# Reshaping a minibinder's interface with EthD

The target was the ethyl tert-butyl ether degradation protein EthD from Pontibacillus: MAKILVMYPQPTDKQKFKDQHEEVHLPLVNSVEGVKDIVIHSVSQTVNVKEDVYLVVEIEFDNQEILQQALSSEQWQKVQADVDNLMEYLTEAPSMIITQ

The starting design was a minibinder of 86 residues: SREERERLREAERLLEEMAEKVERGETGNDPYSRAVQVMQRMKSRELRALLIFIEDLHERYVKKPDPHPKIVWGLGVALAEVRAKL

Predicted complex (target, then binder):
């Protein structure tokens, strides 16, 4: 199982971020071919993390090959274009971790 | 080849220009979308050279005292995309 983890910093407007993320962004992520599951974690505490993390989103794929195909897809490009809209409510860029 | 080198230089110039435009607050400029656009015609050799360029450009922006979030994110995702193609 391979994953993309996206860590979002504290939004400047939590409600507007939540609305954009749930109503627009997550549907776009679900449209990406190969996405097996999306797991969302509200962050209660961080230790030894340089940035204050608000939300962690796991995007799950069956394997690395499927994950890599998704990164090259037109659907993924639409997801990344929508991150600009989320960033209206962020002061720092999200972080991304890609696993094996 | 000469064509490969010209394509690479064009991609590099476009990415730098797009980052500068985003810094100036110009709308409609998205470093990730532009990076993907320039990568569409490139083969592995060109992509390896482009990867080095994007890594350097991304690092320069990350290390600024007040890094621009859209540029940091866009170039970071472009790195992941290029790495995935190699």
């Amino acid at each position: 199982m391979a994953k993309i983890l996206v860590m979002y910093p504290q939004p400047t407007d939590k409600q507007k971020f939540k609305d954009q993320h749930e109503e627009v962004h997550l549907p776009l992520v679900n449209s990406v071919e190969g996405v097996k599951d999306i797991v969302i974690h509200s962050v209660s505490q961080t230790v030894n993390v340089k940035e204050d993390v608000y939300l962690v989103v796991e995007i799950e794929f069956d394997n690395q090959e499927i994950l890599q195909q998704a990164l090259s897809s037109e659907q993924w490009q639409k997801v990344q274009a929508d991150v600009d809209n989320l960033m209206e409510y962020l002061t720092e860029a999200p972080s991304m971790i890609i696993t094996q | 080849s000469r064509e490969e080198r010209e394509r690479l230089r064009e991609a590099e110039r476009l990415l730098e220009e797009m980052a500068e435009k985003v810094e100036r607050g110009e709308t409609g400029n998205d470093p990730y979308s532009r990076a993907v656009q320039v990568m569409q015609r490139m083969k592995s050799r060109e992509l390896r050279a482009l990867l080095i360029f994007i890594e350097d450009l991304h690092e320069r922006y990350v290390k600024k005292p007040d890094p621009h979030p859209k540029i940091v994110w866009g170039l970071g995702v472009a790195l992941a995309e290029v790495r995935a193609k190699l």

In the starting model, binder helix 4 lay across the site. At its N-terminal end, Pro69 and Val72 rested on a target loop, while Lys70 formed a salt bridge with target Glu88. Binder Trp73 sat in a largely nonpolar patch, and Val77, Ala84 and Lys85 continued along the target's helices. Binder helix 2 added Tyr32 and Val36 alongside.

All structures and binding changes came from a computer model's assessment of each variant, not from measurement. Each step made one or more swaps in the running best, the top-ranked binder so far.

## The N-terminal end of helix 4

The first step, Pro69 to Met, was predicted to destabilize the complex. Proline had rested against target Glu92 and Ala93, whereas the methionine variant could not be placed reliably. Proline is compact and restricts the backbone, and a long, flexible side chain may have given up both advantages.

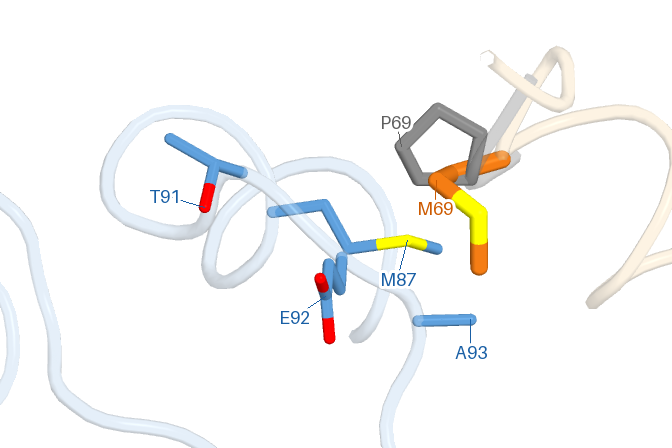
Pro69 to Met is overlaid on the earlier pose, with the old side chain gray, the new one orange, and target Met87, Thr91, Glu92 and Ala93 blue. Each close-up shows one of several predicted models, with close polar atoms joined by dashes; only those that persist from model to model count as bonds in the text.

Swapping Pro69 to Leu also lowered the predicted stability. No dependable pose emerged to compare with proline's loop contacts, but the result suggested that nonpolar character alone was not enough here.

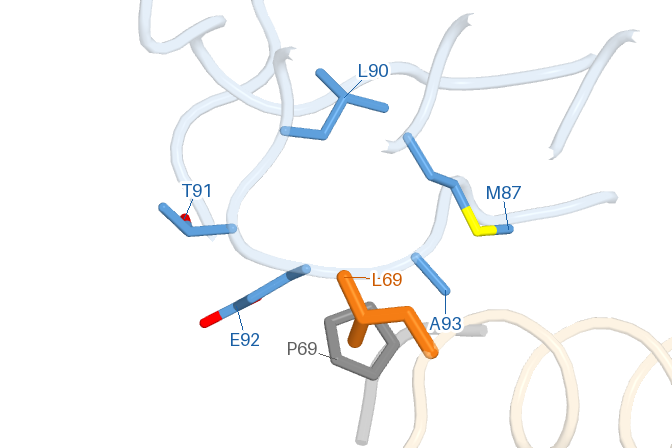
Pro69 to Leu is shown beside target Met87, Leu90, Glu92 and Ala93.

Changing Trp73 to Phe was predicted to weaken the complex. Tryptophan had hydrogen-bonded to target Gln80 while nestling against target Val83, Met87, Pro94 and Met96. The new pose was uncertain, but phenylalanine is smaller and lacks the ring NH, so it probably could not do both jobs. The starting design remained the running best.

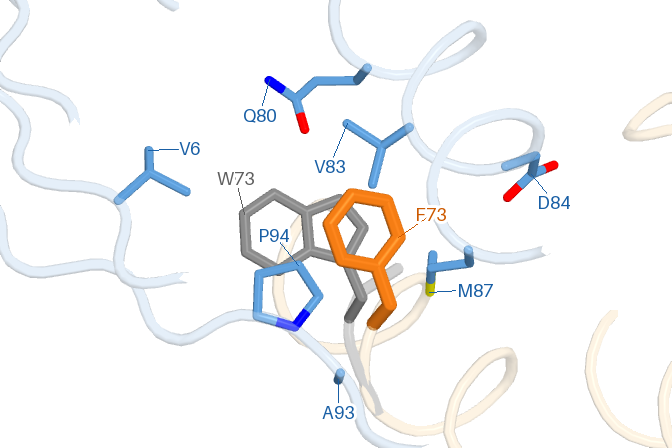
Trp73 to Phe is overlaid on the earlier pose among target Gln80, Val83, Met87 and Pro94.

## Along helix 4 and its neighbor, helix 2

Ala84 to Leu, at the C-terminal end of helix 4, was predicted to stabilize the complex. Alanine had touched only target Gln68, while leucine also reached target Leu67, Leu71 and Ile98. Covering these nonpolar side chains, and so shielding them from water, likely explained the gain. This variant became the running best.

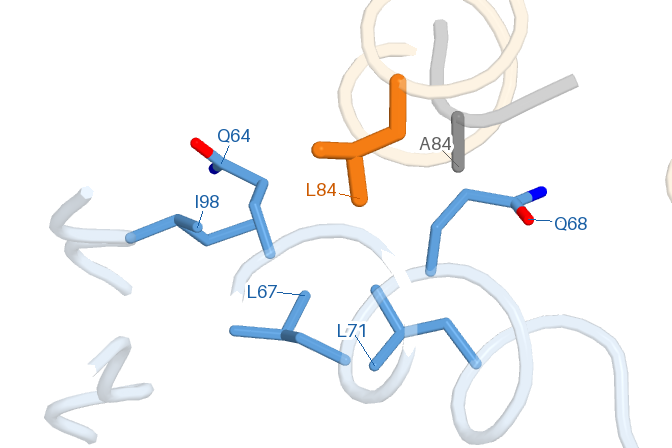
Ala84 to Leu is shown with target Leu67, Gln68, Leu71 and Ile98.

With Pro69 to Trp, predicted stability fell sharply. Proline's fit against target Glu92 and Ala93 gave way to an unresolved arrangement. Together with methionine and leucine, this suggested little tolerance for bulk beside the loop, and proline stayed.

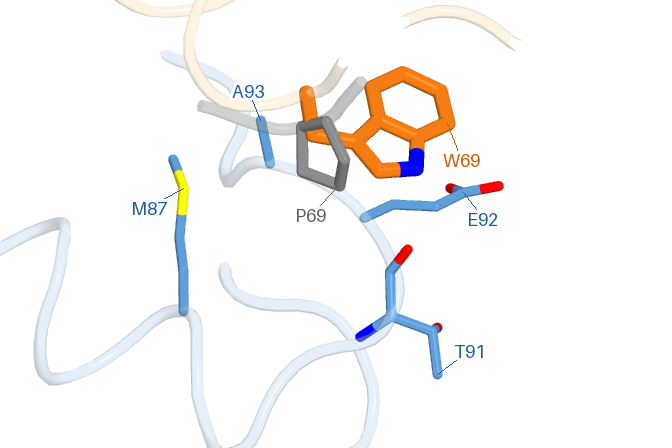
Pro69 to Trp appears next to target Met87, Thr91, Glu92 and Ala93.

The next step combined Asp30 to Asn, Tyr32 to Ser and Val77 to Tyr, and left predicted stability about the same. On helix 2, Asn30 grazed target Gln80, Ala81 and Asp84, while Ser32 lost tyrosine's contact with target Gln80. On helix 4, Tyr77 kept valine's contact with that glutamine and added target Trp76, and the Leu84 backbone hydrogen-bonded to target Gln68. Gains and losses may have cancelled, and none of the swaps was kept.

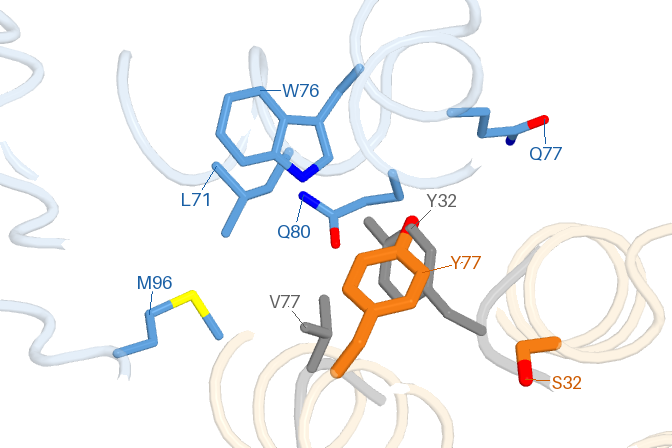
Val77 to Tyr and Tyr32 to Ser are shown with target Trp76, Gln77 and Gln80.

Trp73 to Lys was predicted to destabilize the complex severely. The variant had no trustworthy pose, but a slender, charged side chain was presumably a poor substitute for a broad ring against target Val83, Met87, Pro94 and Met96.

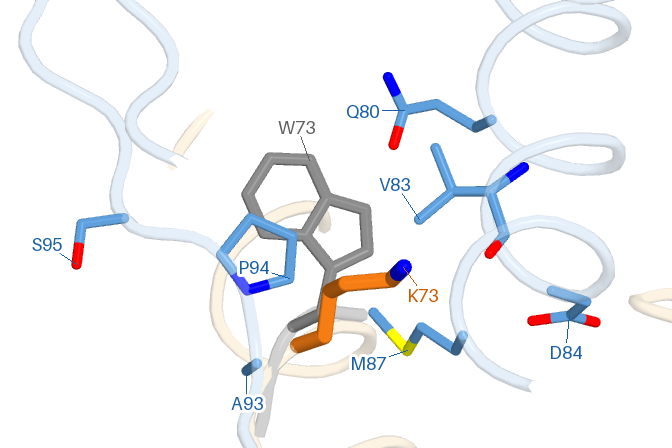
Trp73 to Lys is overlaid on the earlier pose near target Gln80, Val83, Asp84 and Met87.

Swapping Ala80 to Arg, also in helix 4, brought a large predicted loss of stability. Alanine had only brushed target Met96 and Ile98, and arginine's position could not be established. A light contact need not mean spare room: a long, charged side chain may have crowded this nonpolar surface.

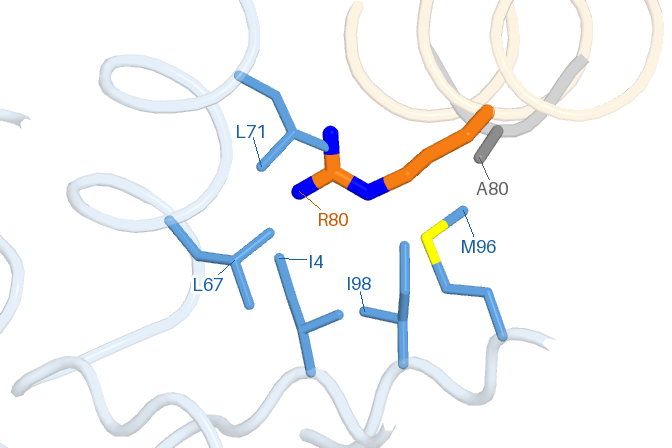
Ala80 to Arg is overlaid on the earlier pose near target Leu67, Leu71, Met96 and Ile98.

Together, Trp73 to Met, Val77 to Leu and Leu84 to Ile were predicted to destabilize the complex greatly. The old residues had covered both nonpolar patches and target Gln80, and the new contacts were uncertain. Losing tryptophan was a plausible cause, though this step could not separate the three swaps.

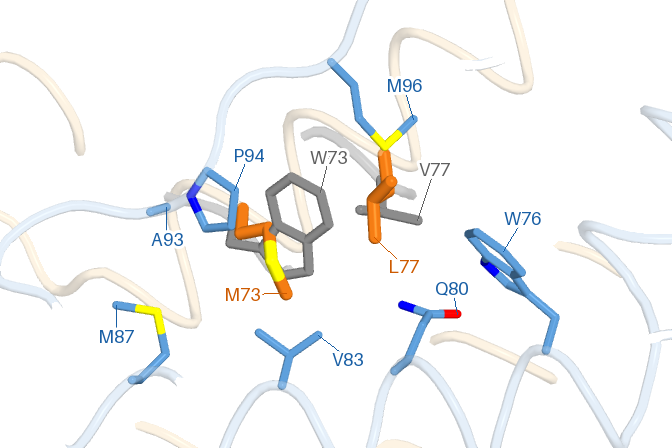
Trp73 to Met and Val77 to Leu appear with target Trp76, Gln80, Met87 and Met96.

On its own, Trp73 to Thr made the modelled complex far less stable and left its geometry in doubt. Threonine can donate a hydrogen bond, but it was probably too short to span target Gln80 and the nonpolar patch as tryptophan had.

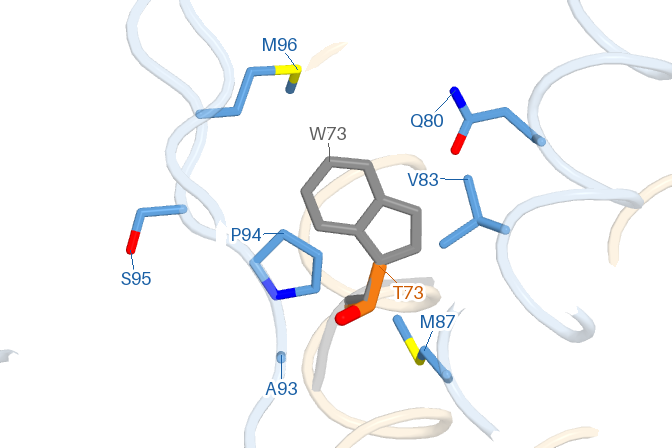
Trp73 to Thr is overlaid on the earlier pose among target Gln80, Val83, Met87 and Pro94.

A step joining Val36 to Trp, Pro69 to Tyr and Glu81 to Ser was predicted to be strongly destabilizing. Val36 had skimmed target Ser72 and Gln77, Pro69 had met the target loop, and Glu81 had leaned on target Leu71. The variant yielded no reliable contacts. Another bulky replacement for proline fitted the earlier pattern, but the other swaps could have contributed. The running best still carried only Ala84 to Leu.

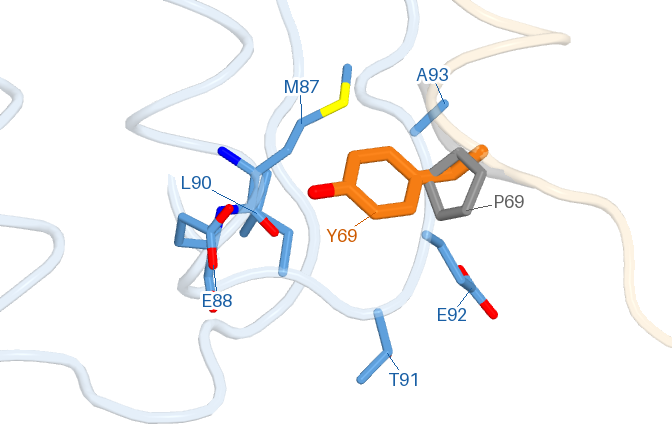
Pro69 to Tyr is overlaid on the earlier pose beside target Met87, Glu88, Glu92 and Ala93.

## The C-terminal end of helix 4 and the face of helix 2

Predicted stability barely moved with Tyr32 to Phe, Leu84 to Met and Lys85 to Glu. Phe32 lost the contact with target Gln80 and only grazed target Gln77. Met84 kept target Leu67 and Gln68, bonding to the latter through its own backbone, but lost target Leu71 and Ile98. Glu85 gave up lysine's hydrogen bond to target Ser72, while binder Asn29 gained contact with target Ala81. The contacts did not clearly explain why the losses cost so little, and the variant was set aside.

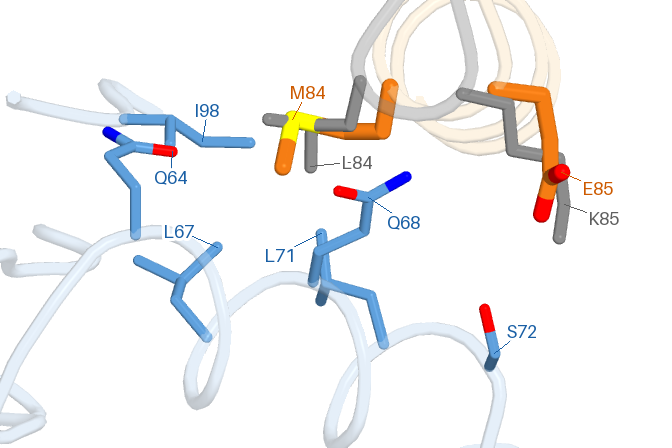
Leu84 to Met and Lys85 to Glu are shown with target Leu67, Gln68, Leu71 and Ser72.

Asp30 to Ser, Tyr32 to Trp and Glu81 to Asp were jointly predicted to be about neutral. Position 30 still had no lasting contact, Trp32 added a hydrogen bond to target Gln80, and Asp81 traded contact with target Leu71 for a hydrogen bond to target Ser72. Binder Leu84 gained a backbone hydrogen bond to target Gln68 but lost target Leu67. The new bonds may have done little more than replace bonds to water. These swaps were not carried forward.

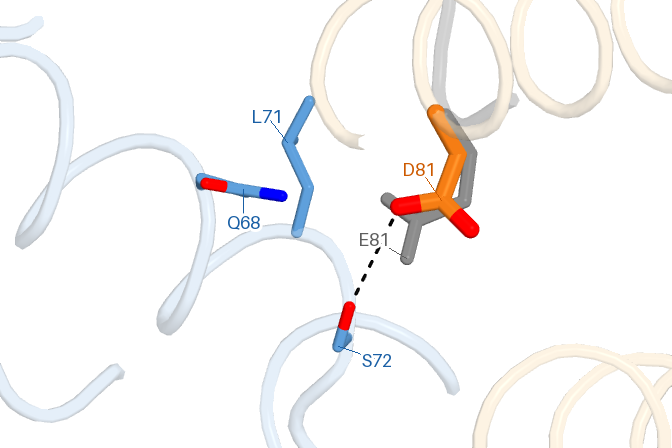
Glu81 to Asp appears beside target Gln68, Leu71 and Ser72.

Gln37 to Arg, on helix 2, made no appreciable difference to predicted stability. Glutamine had lightly touched target Gln77, and arginine added only a glancing contact with target Glu74, apparently too little to matter. Glutamine stayed.

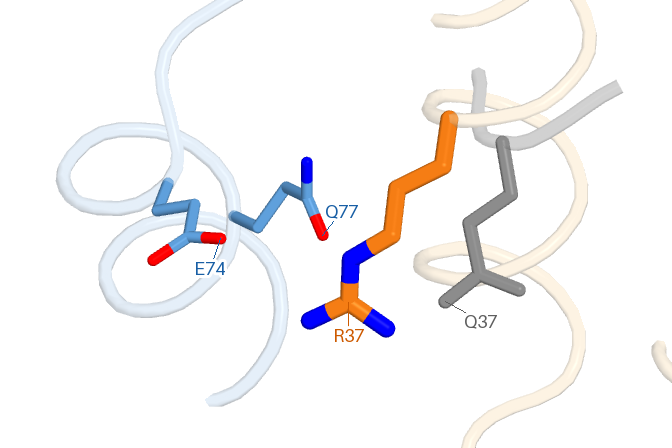
Gln37 to Arg is shown with target Glu74 and Gln77.

Changing Glu81 to Ile, on helix 4, was predicted to stabilize the complex. Both side chains lay against target Leu71, but isoleucine offered a nonpolar partner without a charge, probably the better match. Nearby, binder Val36 settled against target Ser72, and binder Lys85 exchanged its hydrogen bond to that serine for contact with target Gln68. Ile81 joined Leu84 in the running best.

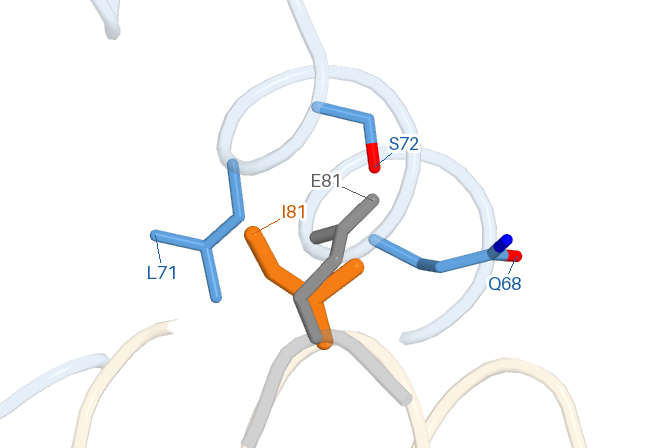
Glu81 to Ile is shown beside target Gln68, Leu71 and Ser72.

Gln37 to Arg, repeated on this new background, left the complex about as stable in the prediction. Where glutamine had no persistent contact, arginine formed a salt bridge with target Glu74, and binder Leu84 also reached target Gln64. The cost of drawing charges out of water may have offset their attraction. The swap was not kept.

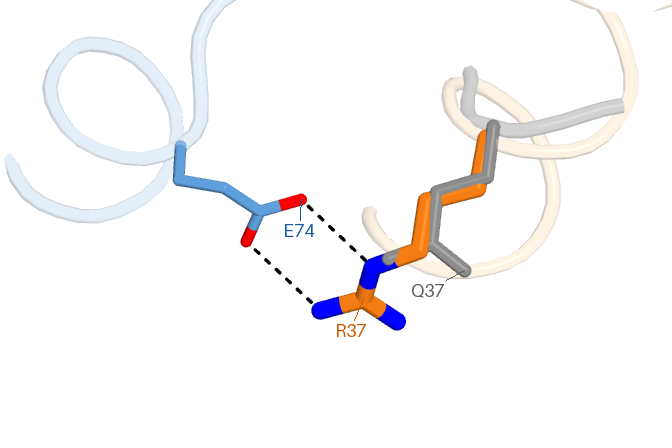
Gln37 to Arg appears with target Glu74.

The combination of Thr27 to Asp, Asn29 to His and Gln40 to Asn was predicted to stabilize the complex, and was kept. On helix 2, Asn29 had only skimmed the target, whereas His29 lay against target Ala81 and Asp84, hydrogen-bonding to the alanine's backbone and to the aspartate. Gln40 had hydrogen-bonded to target Ser72, and Asn40 bonded to that residue's backbone. In a binder loop, Asp27 put a negative charge near target Asp84, a possible repulsion where threonine had made no lasting contact. Histidine's contacts offered a plausible explanation, but no swap was tested alone.

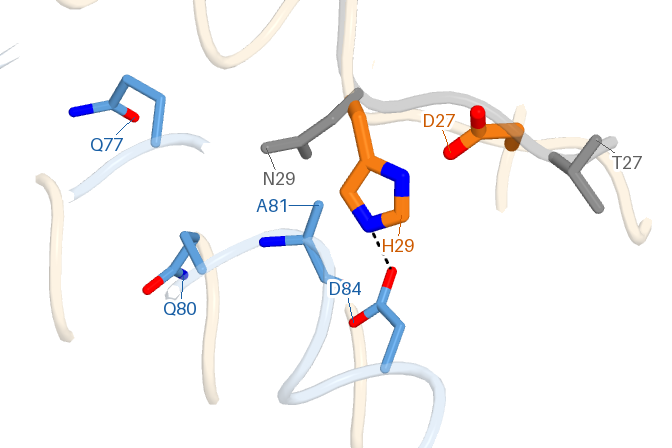
Asn29 to His and Thr27 to Asp are shown with target Gln77, Gln80, Ala81 and Asp84.

## The whole interface

The best design overall carried Asp27, His29, Asn40, Ile81 and Leu84, and was predicted to form a far more stable complex than the start.

Its sequence was: SREERERLREAERLLEEMAEKVERGEDGHDPYSRAVQVMNRMKSRELRALLIFIEDLHERYVKKPDPHPKIVWGLGVALAIVRLKL

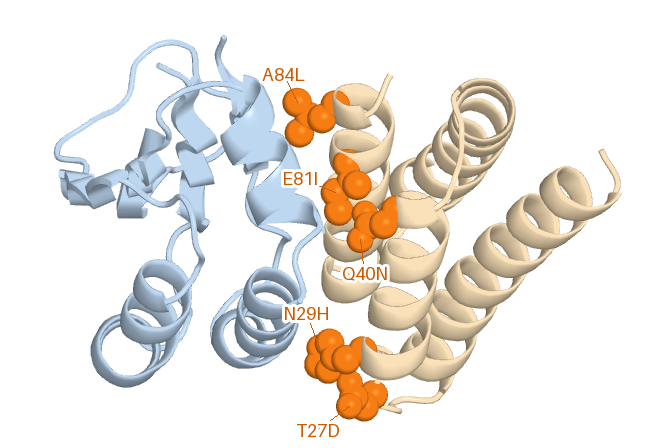
The final complex is shown with the target pale blue, the binder pale orange, and side chains that differ from the start as orange spheres.

The predictions favored a binder anchored along helix 4. They preferred compact Pro69 against the target loop, and Trp73 to combine broad nonpolar contact with a hydrogen bond to target Gln80. Farther along, they favored nonpolar Ile81 and Leu84 against the target patch of Leu67, Leu71 and Ile98. On helix 2, hydrogen-bonding His29 and Asn40 were favored as a set with the loop's Asp27.

The predictions argued against bulkier residues at binder position 69, smaller or charged replacements for Trp73, and arginine in place of Ala80. Extra polar contacts from binder positions 32 and 37 brought no evident benefit in the variants tried, so matching each side chain's size and chemistry to its patch appeared to matter more than simply adding contacts.